Interviewer: An arginine on one of the target's helices meets both the backbone of our minibinder and an acidic side chain. What surrounds it? The target is a methyltransferase type 12 domain-containing protein from Prymnesiophyceae, possibly just one domain of it.

The target sequence is: PEGRRIGALEVGAGTGGTAAQVLPVLAPACDRYIFTDVSDFFLRQAARRFGSFACFEAALLNIDADPRLQGFASHELDLVVAANVLHATPSVLTALRHCRQLLRPGGALVVNEAVRVFRFVQVVFGQTDGWWLF

The starting binder is: NHLHLIIFFDDDDDDDDKDPNKLTANALQFTSDGRIIPARVTVIRKDGVDYIIIRDAKTGRILEVLINLAALLQ

This is the structural model for those sequences.
Amino acid sequence: PEGRRIGALEVGAGTGGTAAQVLPVLAPACDRYIFTDVSDFFLRQAARRFGSFACFEAALLNIDADPRLQGFASHELDLVVAANVLHATPSVLTALRHCRQLLRPGGALVVNEAVRVFRFVQVVFGQTDGWWLF
Amino acid sequence: NHLHLIIFFDDDDDDDDKDPNKLTANALQFTSDGRIIPARVTVIRKDGVDYIIIRDAKTGRILEVLINLAALLQ
């Protein structure tokens, strides 16, 4: 149906750099944008900055732990955004599974990571004698 | 130099029940020169380390292999 609005959640949203760019664009189509972090300080700061957006919500979420136990329904959201957060998790696999758990079937996870955290390994593999690719 | 992906997970939980240390999903990789590559992402956890393998969805050719550096720092 036309005009269906989406539910979105940002993992490890921090100082709000991503939200500042995403919220103005997404808000016309968005029922909920759940700004999450493990730090209540960042959540309070974000509420002052973004609270005028009707879709804006702030909540504590540790993506390393089961979101169901933190008050988040499974398979409810259309979009999860993970910017500059996955590299800092103790297990990328676990974090991705928890992101998947939050998403409806057909939902999407947007990932943006500075490759510098992973770049050392890329350079080493790329310099081997043709090993990295066939 | 950023890893920029949009990931579309497969059917809900069925594939993960078969291997708890592995996750695969369809994705779009956005390259720094503006291309969009249909890809398949596999994350494998082995011996406490996550390996992220990005393959071209059409050819199966490995495009990137990344290791989570946090696991290497102990």

Designer: That is target R97, which, like nearby R100, forms a salt bridge with binder D16. The binder's first strand pairs with the target's backbone at L109, V111 and E113, while its later strands cover target S91, V92, L93 and F118. Every structure and outcome here is a computational prediction, and none comes from an assay.

Interviewer: What does L3H+D50L do?

Designer: It ranks far lower than the starting design, which remains the parent sequence. Binder L3 has a backbone hydrogen bond to target E113, while D50 rests against target S91 and V92 and hydrogen-bonds to the V92 backbone. Leucine's side chain cannot make that bond, a plausible cost, but the variant has no reliable placement on the target and the two changes cannot be separated.

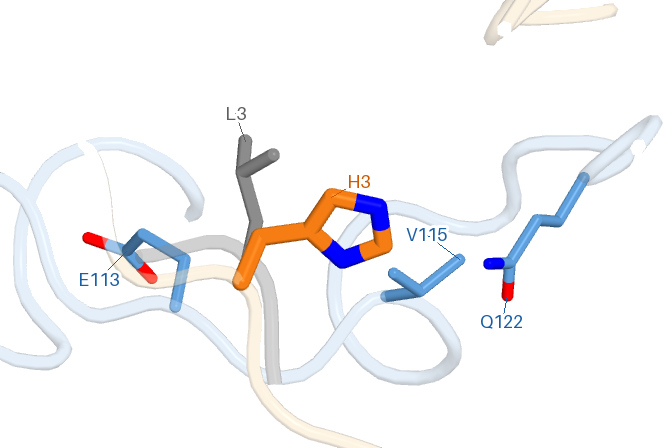
L3H is shown near target E113, V115 and Q122, with the old side chain gray, the new one orange and target residues blue. In every panel, a dashed line is a polar contact in that particular model; only those that persist from model to model count as bonds in the text.

Interviewer: And I6T+D19H?

Designer: This design is predicted to stabilize the complex and becomes the parent sequence. The changed positions hardly explain why: residue 6 only grazes target A108, L109 and V110 either way, and residue 19 keeps its backbone hydrogen bond to target R97. The gains lie elsewhere. Binder I62 meets target F125, L66 meets target F120, and I67 pairs its backbone with target R119.

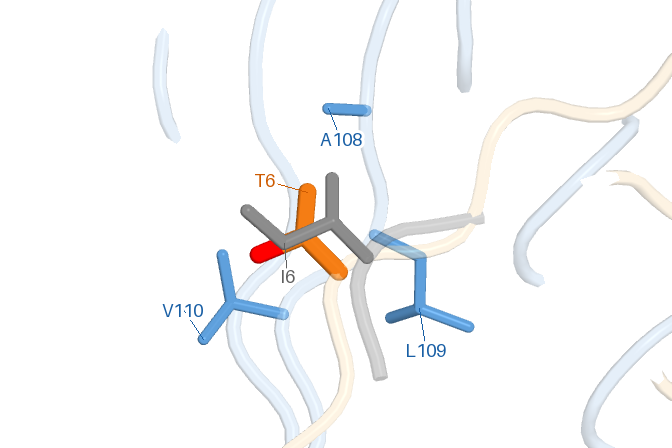
I6T appears beside target A108, L109 and V110.

Interviewer: How does L5M+D11S compare?

Designer: It ranks about level, so the parent sequence stays. Methionine keeps the backbone bond to target V111, and serine trades a salt bridge with target R100 for a hydrogen bond. Binder F9 gains contact with target L96, while I67 loses its pairing with target R119, so gains and losses may offset.

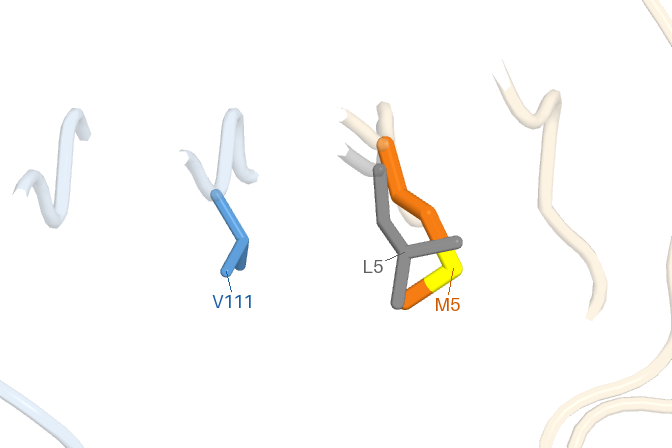
L5M is drawn with target V111.

Interviewer: What about L5I+I7Y+D50M?

Designer: It ranks far lower and is dropped. In the parent sequence, L5 and I7 pair with the target strand, and the I7 side chain lies against target L109. Tyrosine may be too bulky there, and methionine, like leucine earlier, removes the carboxylate at 50. With no trustworthy model of this complex, both explanations are inferences.

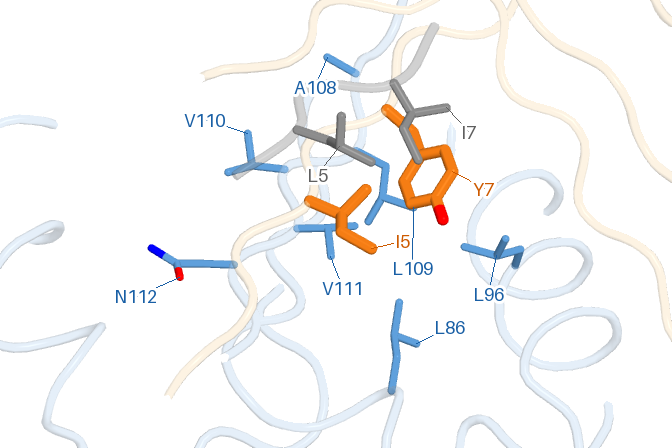
I7Y and L5I, laid onto the earlier design's pose, are shown with target L86, L96 and A108 through N112.

Interviewer: Where does I7R+F9H+D12S land?

Designer: Far below the parent sequence, again without a dependable binding geometry. Binder I7 and F9 share target L109, and F9 also touches target L103 and R100, whereas D12 only brushes R100. Putting charged and polar groups on that leucine patch is a likely problem, though no change is isolated.

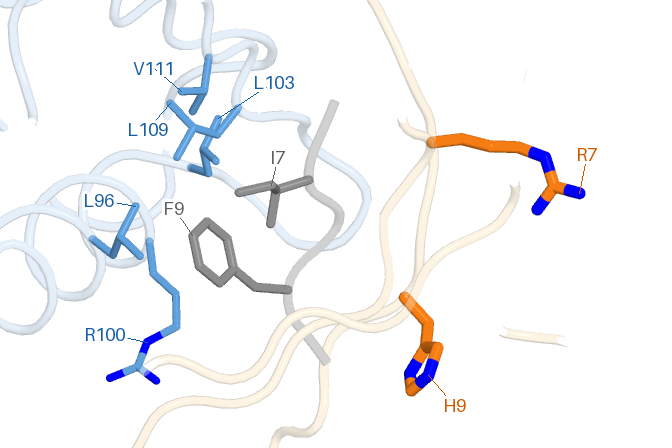
F9H and I7R, laid onto the earlier design's pose, appear with target L96, R100, L103, L109 and V111.

Interviewer: What happens with N1M+H19Y+I62V?

Designer: Predicted stability is essentially unchanged, and the changes are not kept. Methionine adds nonpolar contact with target V115 to the existing backbone bond, and valine still reaches target F125. Tyrosine holds target R97 through its backbone, as aspartate and histidine do, which suggests the side chain at 19 is fairly free.

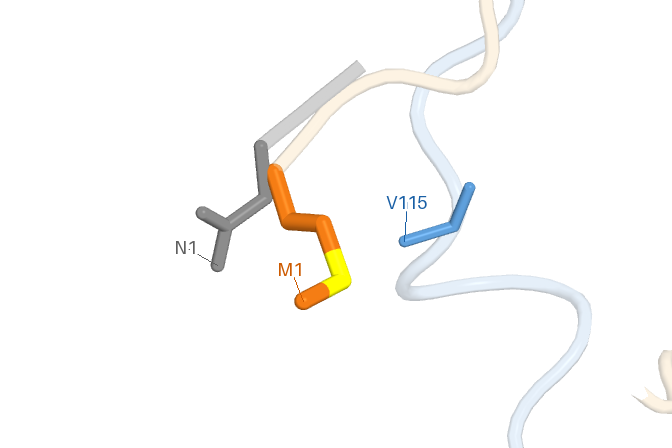
N1M is shown next to target V115.

Interviewer: And D13E+K46R+N68H?

Designer: It ranks higher, and all three changes enter the parent sequence. Binder N68 lies against target V92 and F118. Histidine keeps those contacts, leans on target H87 and hydrogen-bonds to the backbones of target H87 and T89. A ring with polar nitrogens suits such a mix of greasy side chains and exposed backbone. Binder I52 also gains target V92, and A70 gains target P90.

Meanwhile, residue 13 gives up its salt bridge with target R100, residue 46 loosens from target F134, and binder I62 and L66 lose target F125 and F120. Histidine is therefore the likeliest contributor, though it is not tested alone.

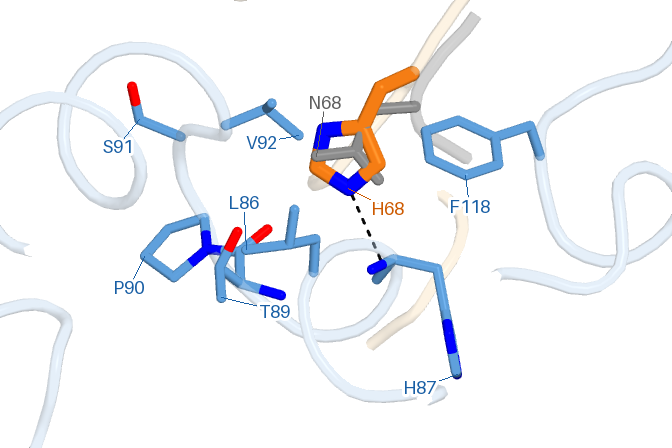
N68H is drawn among target L86, H87, T89, P90, S91, V92 and F118.

Interviewer: What does N1D+A70G do?

Designer: The ranking hardly moves, so the parent sequence stands. Aspartate preserves the backbone bond to target V115. Glycine removes the methyl group resting on target P90 and only skims it and T89, so that small contact appears dispensable.

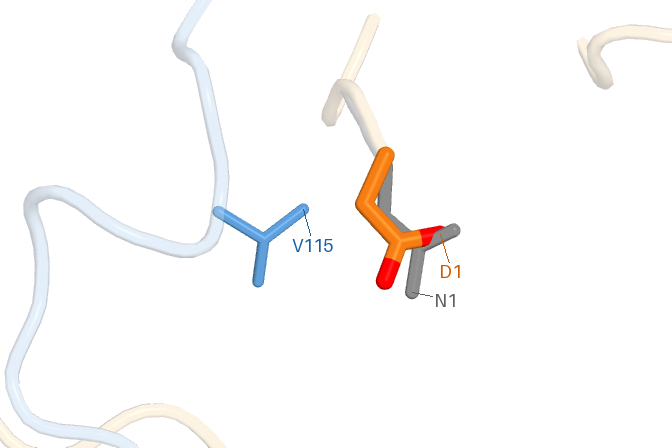
N1D appears with target V115.

Interviewer: How about R46V+A70S?

Designer: It ties, roughly, with the parent sequence and is left behind. Binder R46 only grazes target F134, and valine makes no lasting contact. Serine, like glycine, loosens the contact with target P90. Both positions seem peripheral.

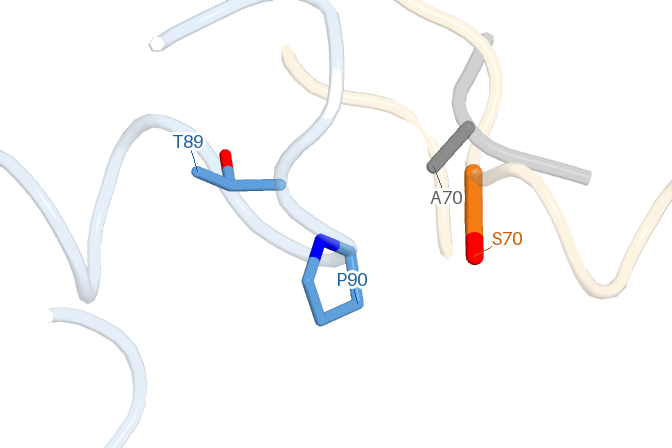
A70S is shown beside target T89 and P90.

Interviewer: What comes of D17K+R45Q?

Designer: No appreciable shift in stability is predicted, and neither change is kept. Residue 17 has no consistent target contact with either charge. Binder R45 touches target S91 and hydrogen-bonds to the target's P90 backbone, while glutamine bonds to S91 instead, so one polar contact may substitute for another. Binder I44 also picks up target F134.

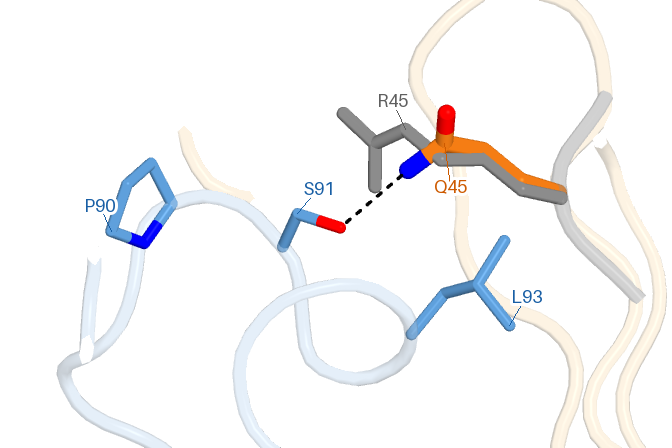
R45Q is drawn with target P90, S91 and L93.

Interviewer: And H4Y+H19Y?

Designer: This design ranks about the same, leaving the parent sequence in place. Binder H4 brushes target V110 and V111, and tyrosine brushes only V111. Neighboring side chains in a strand point opposite ways, so position 4 may largely face away. Residue 19 again retains its backbone bond to target R97.

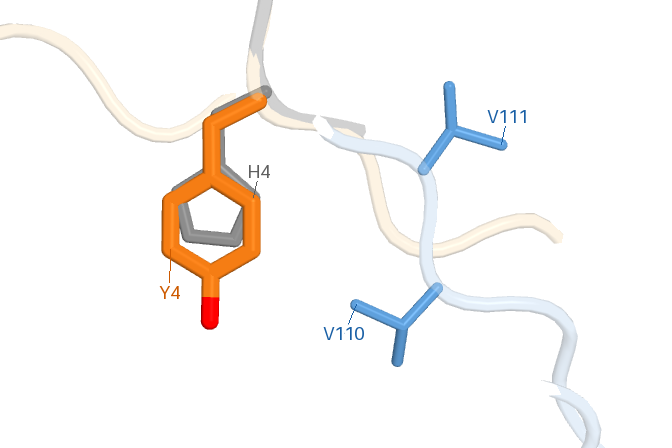
H4Y appears near target V110 and V111.

Interviewer: How does L3H+H68E fare?

Designer: It is predicted to destabilize the complex and is discarded. Glutamate still lies against target V92 and F118, but the ring contact with target H87 and the bonds to the H87 and T89 backbones disappear. A carboxylate cannot donate hydrogen bonds as histidine can, which may explain the decline. Binder A70 also loses target P90.

Binder H3 keeps its pairing with target E113 and adds contact with V115, and H2 gains target N112. L3H could still carry a cost, but its intact pairing here shifts suspicion toward D50L in the earlier design.

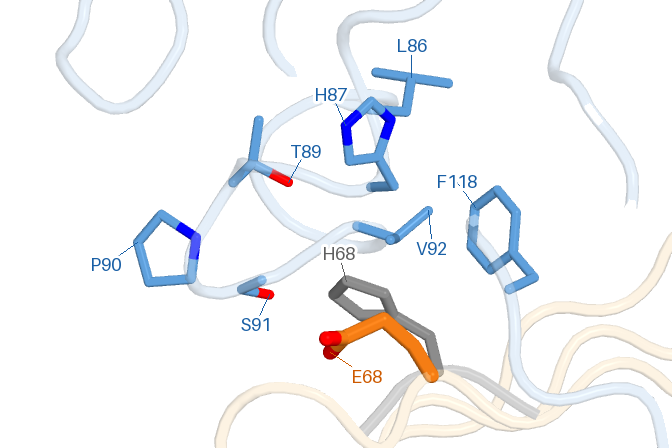
H68E is shown among target L86, H87, T89, P90, S91, V92 and F118.

Interviewer: What about H2Q+R45Q?

Designer: The predicted effect is neutral, so the parent sequence holds. Binder H2 lies against target E113 and A114, whereas glutamine keeps only A114 and hydrogen-bonds to its backbone. Binder Q45 again bonds to target S91 and now touches L93. These look like even exchanges.

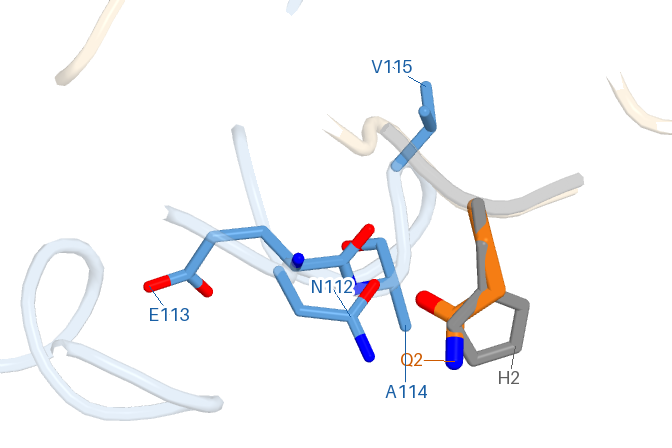
H2Q is drawn with target N112, E113, A114 and V115.

Interviewer: Where does H2F+E64D rank?

Designer: Close to the parent sequence, which stays. Phenylalanine covers target E113 and A114 much as histidine does. Binder D64 finds a hydrogen bond to target Q122 where glutamate has no stable partner, while A70 slips off target P90. An added hydrogen bond does not guarantee a better rank.

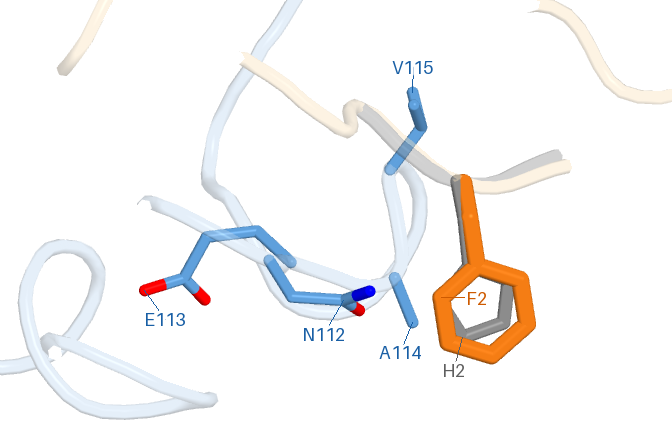
H2F appears beside target N112, E113, A114 and V115.

Interviewer: And N1D+V65A+A70G?

Designer: It ranks neither clearly higher nor lower, and is not carried forward. Positions 1 and 70 behave as before. Binder V65 rests on target W132, while the smaller alanine leaves it and only skims target F120 and V121. Binder I67 gains side-chain contact with target R119. The tryptophan contact seems expendable.

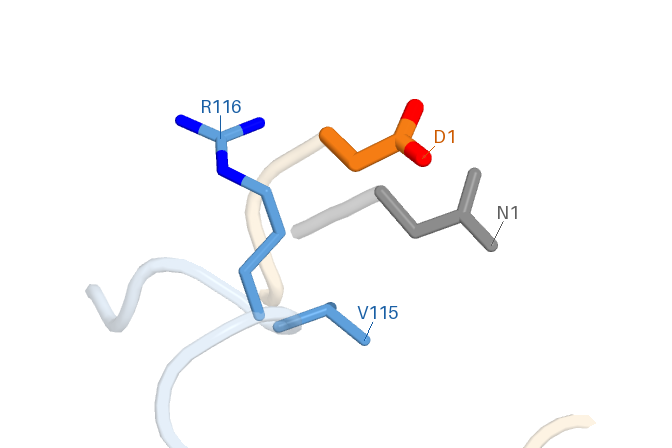
N1D is shown with target V115 and R116.

Interviewer: What does V65A+L69D do?

Designer: This pair is predicted to stabilize the complex and becomes the parent sequence. Alanine again leaves target W132, but now forms a backbone hydrogen bond with target V121, extending the pairing beside binder I67. Binder L66 regains target F120, and H2 bonds to target N112.

Residue 69 has no persistent target contact as leucine or aspartate. V65A brings neither this pairing nor a better rank in the previous design, so L69D may help indirectly, perhaps by letting the strand settle closer. The contacts do not establish that.

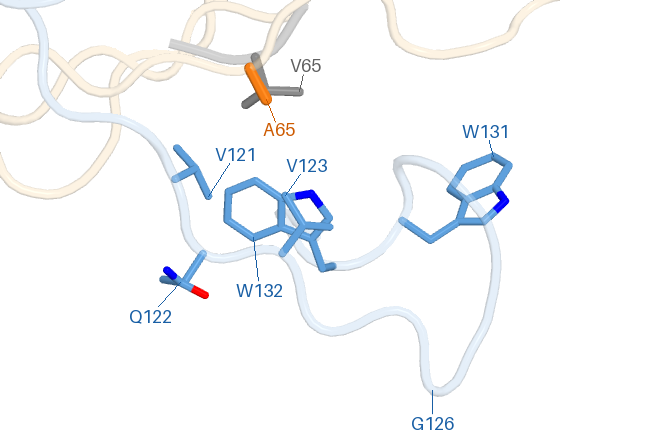
V65A is drawn among target V121, Q122, V123, G126, W131 and W132.

Interviewer: Which design is best overall?

Designer: That one, which ranks far higher than the start and has a confidently predicted interface. It carries I6T+D13E+D19H+K46R+V65A+N68H+L69D.

Its sequence is: NHLHLTIFFDDDEDDDDKHPNKLTANALQFTSDGRIIPARVTVIRRDGVDYIIIRDAKTGRILEALIHDAALLQ

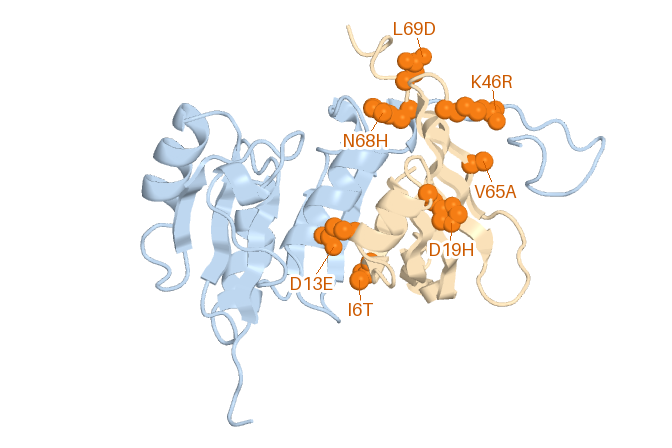
The whole final complex shows the target in pale blue and the binder in pale orange, with side chains that differ from the start as orange spheres.

Interviewer: So what does this target want from a binder?

Designer: The predictions favor backbone pairing along two stretches. Binder positions 1, 3, 5 and 7 meet target V115, E113, V111 and L109, and positions 65 and 67 meet target V121 and R119, with alanine at 65 alongside aspartate at 69.

They favor hydrophobic side chains on the nonpolar patches: binder I7 and F9 on target L109, L23 and V43 on target L93, and I52 and L66 on target F118. Acidic D11 and D16 complement target R100, and D16 also engages R97, though the charge at 11 appears replaceable. Binder D50 and H68 supply hydrogen bonds to the target's backbone around T89 and V92. Positions 1, 2, 4, 17, 19, 45, 46 and 70 tolerate the alternatives tried.

The predictions argue against nonpolar replacements for D50, tyrosine or arginine at 7, histidine at 9 and glutamate at 68. Each of those cautions comes from combined changes, so none is pinned to a single residue.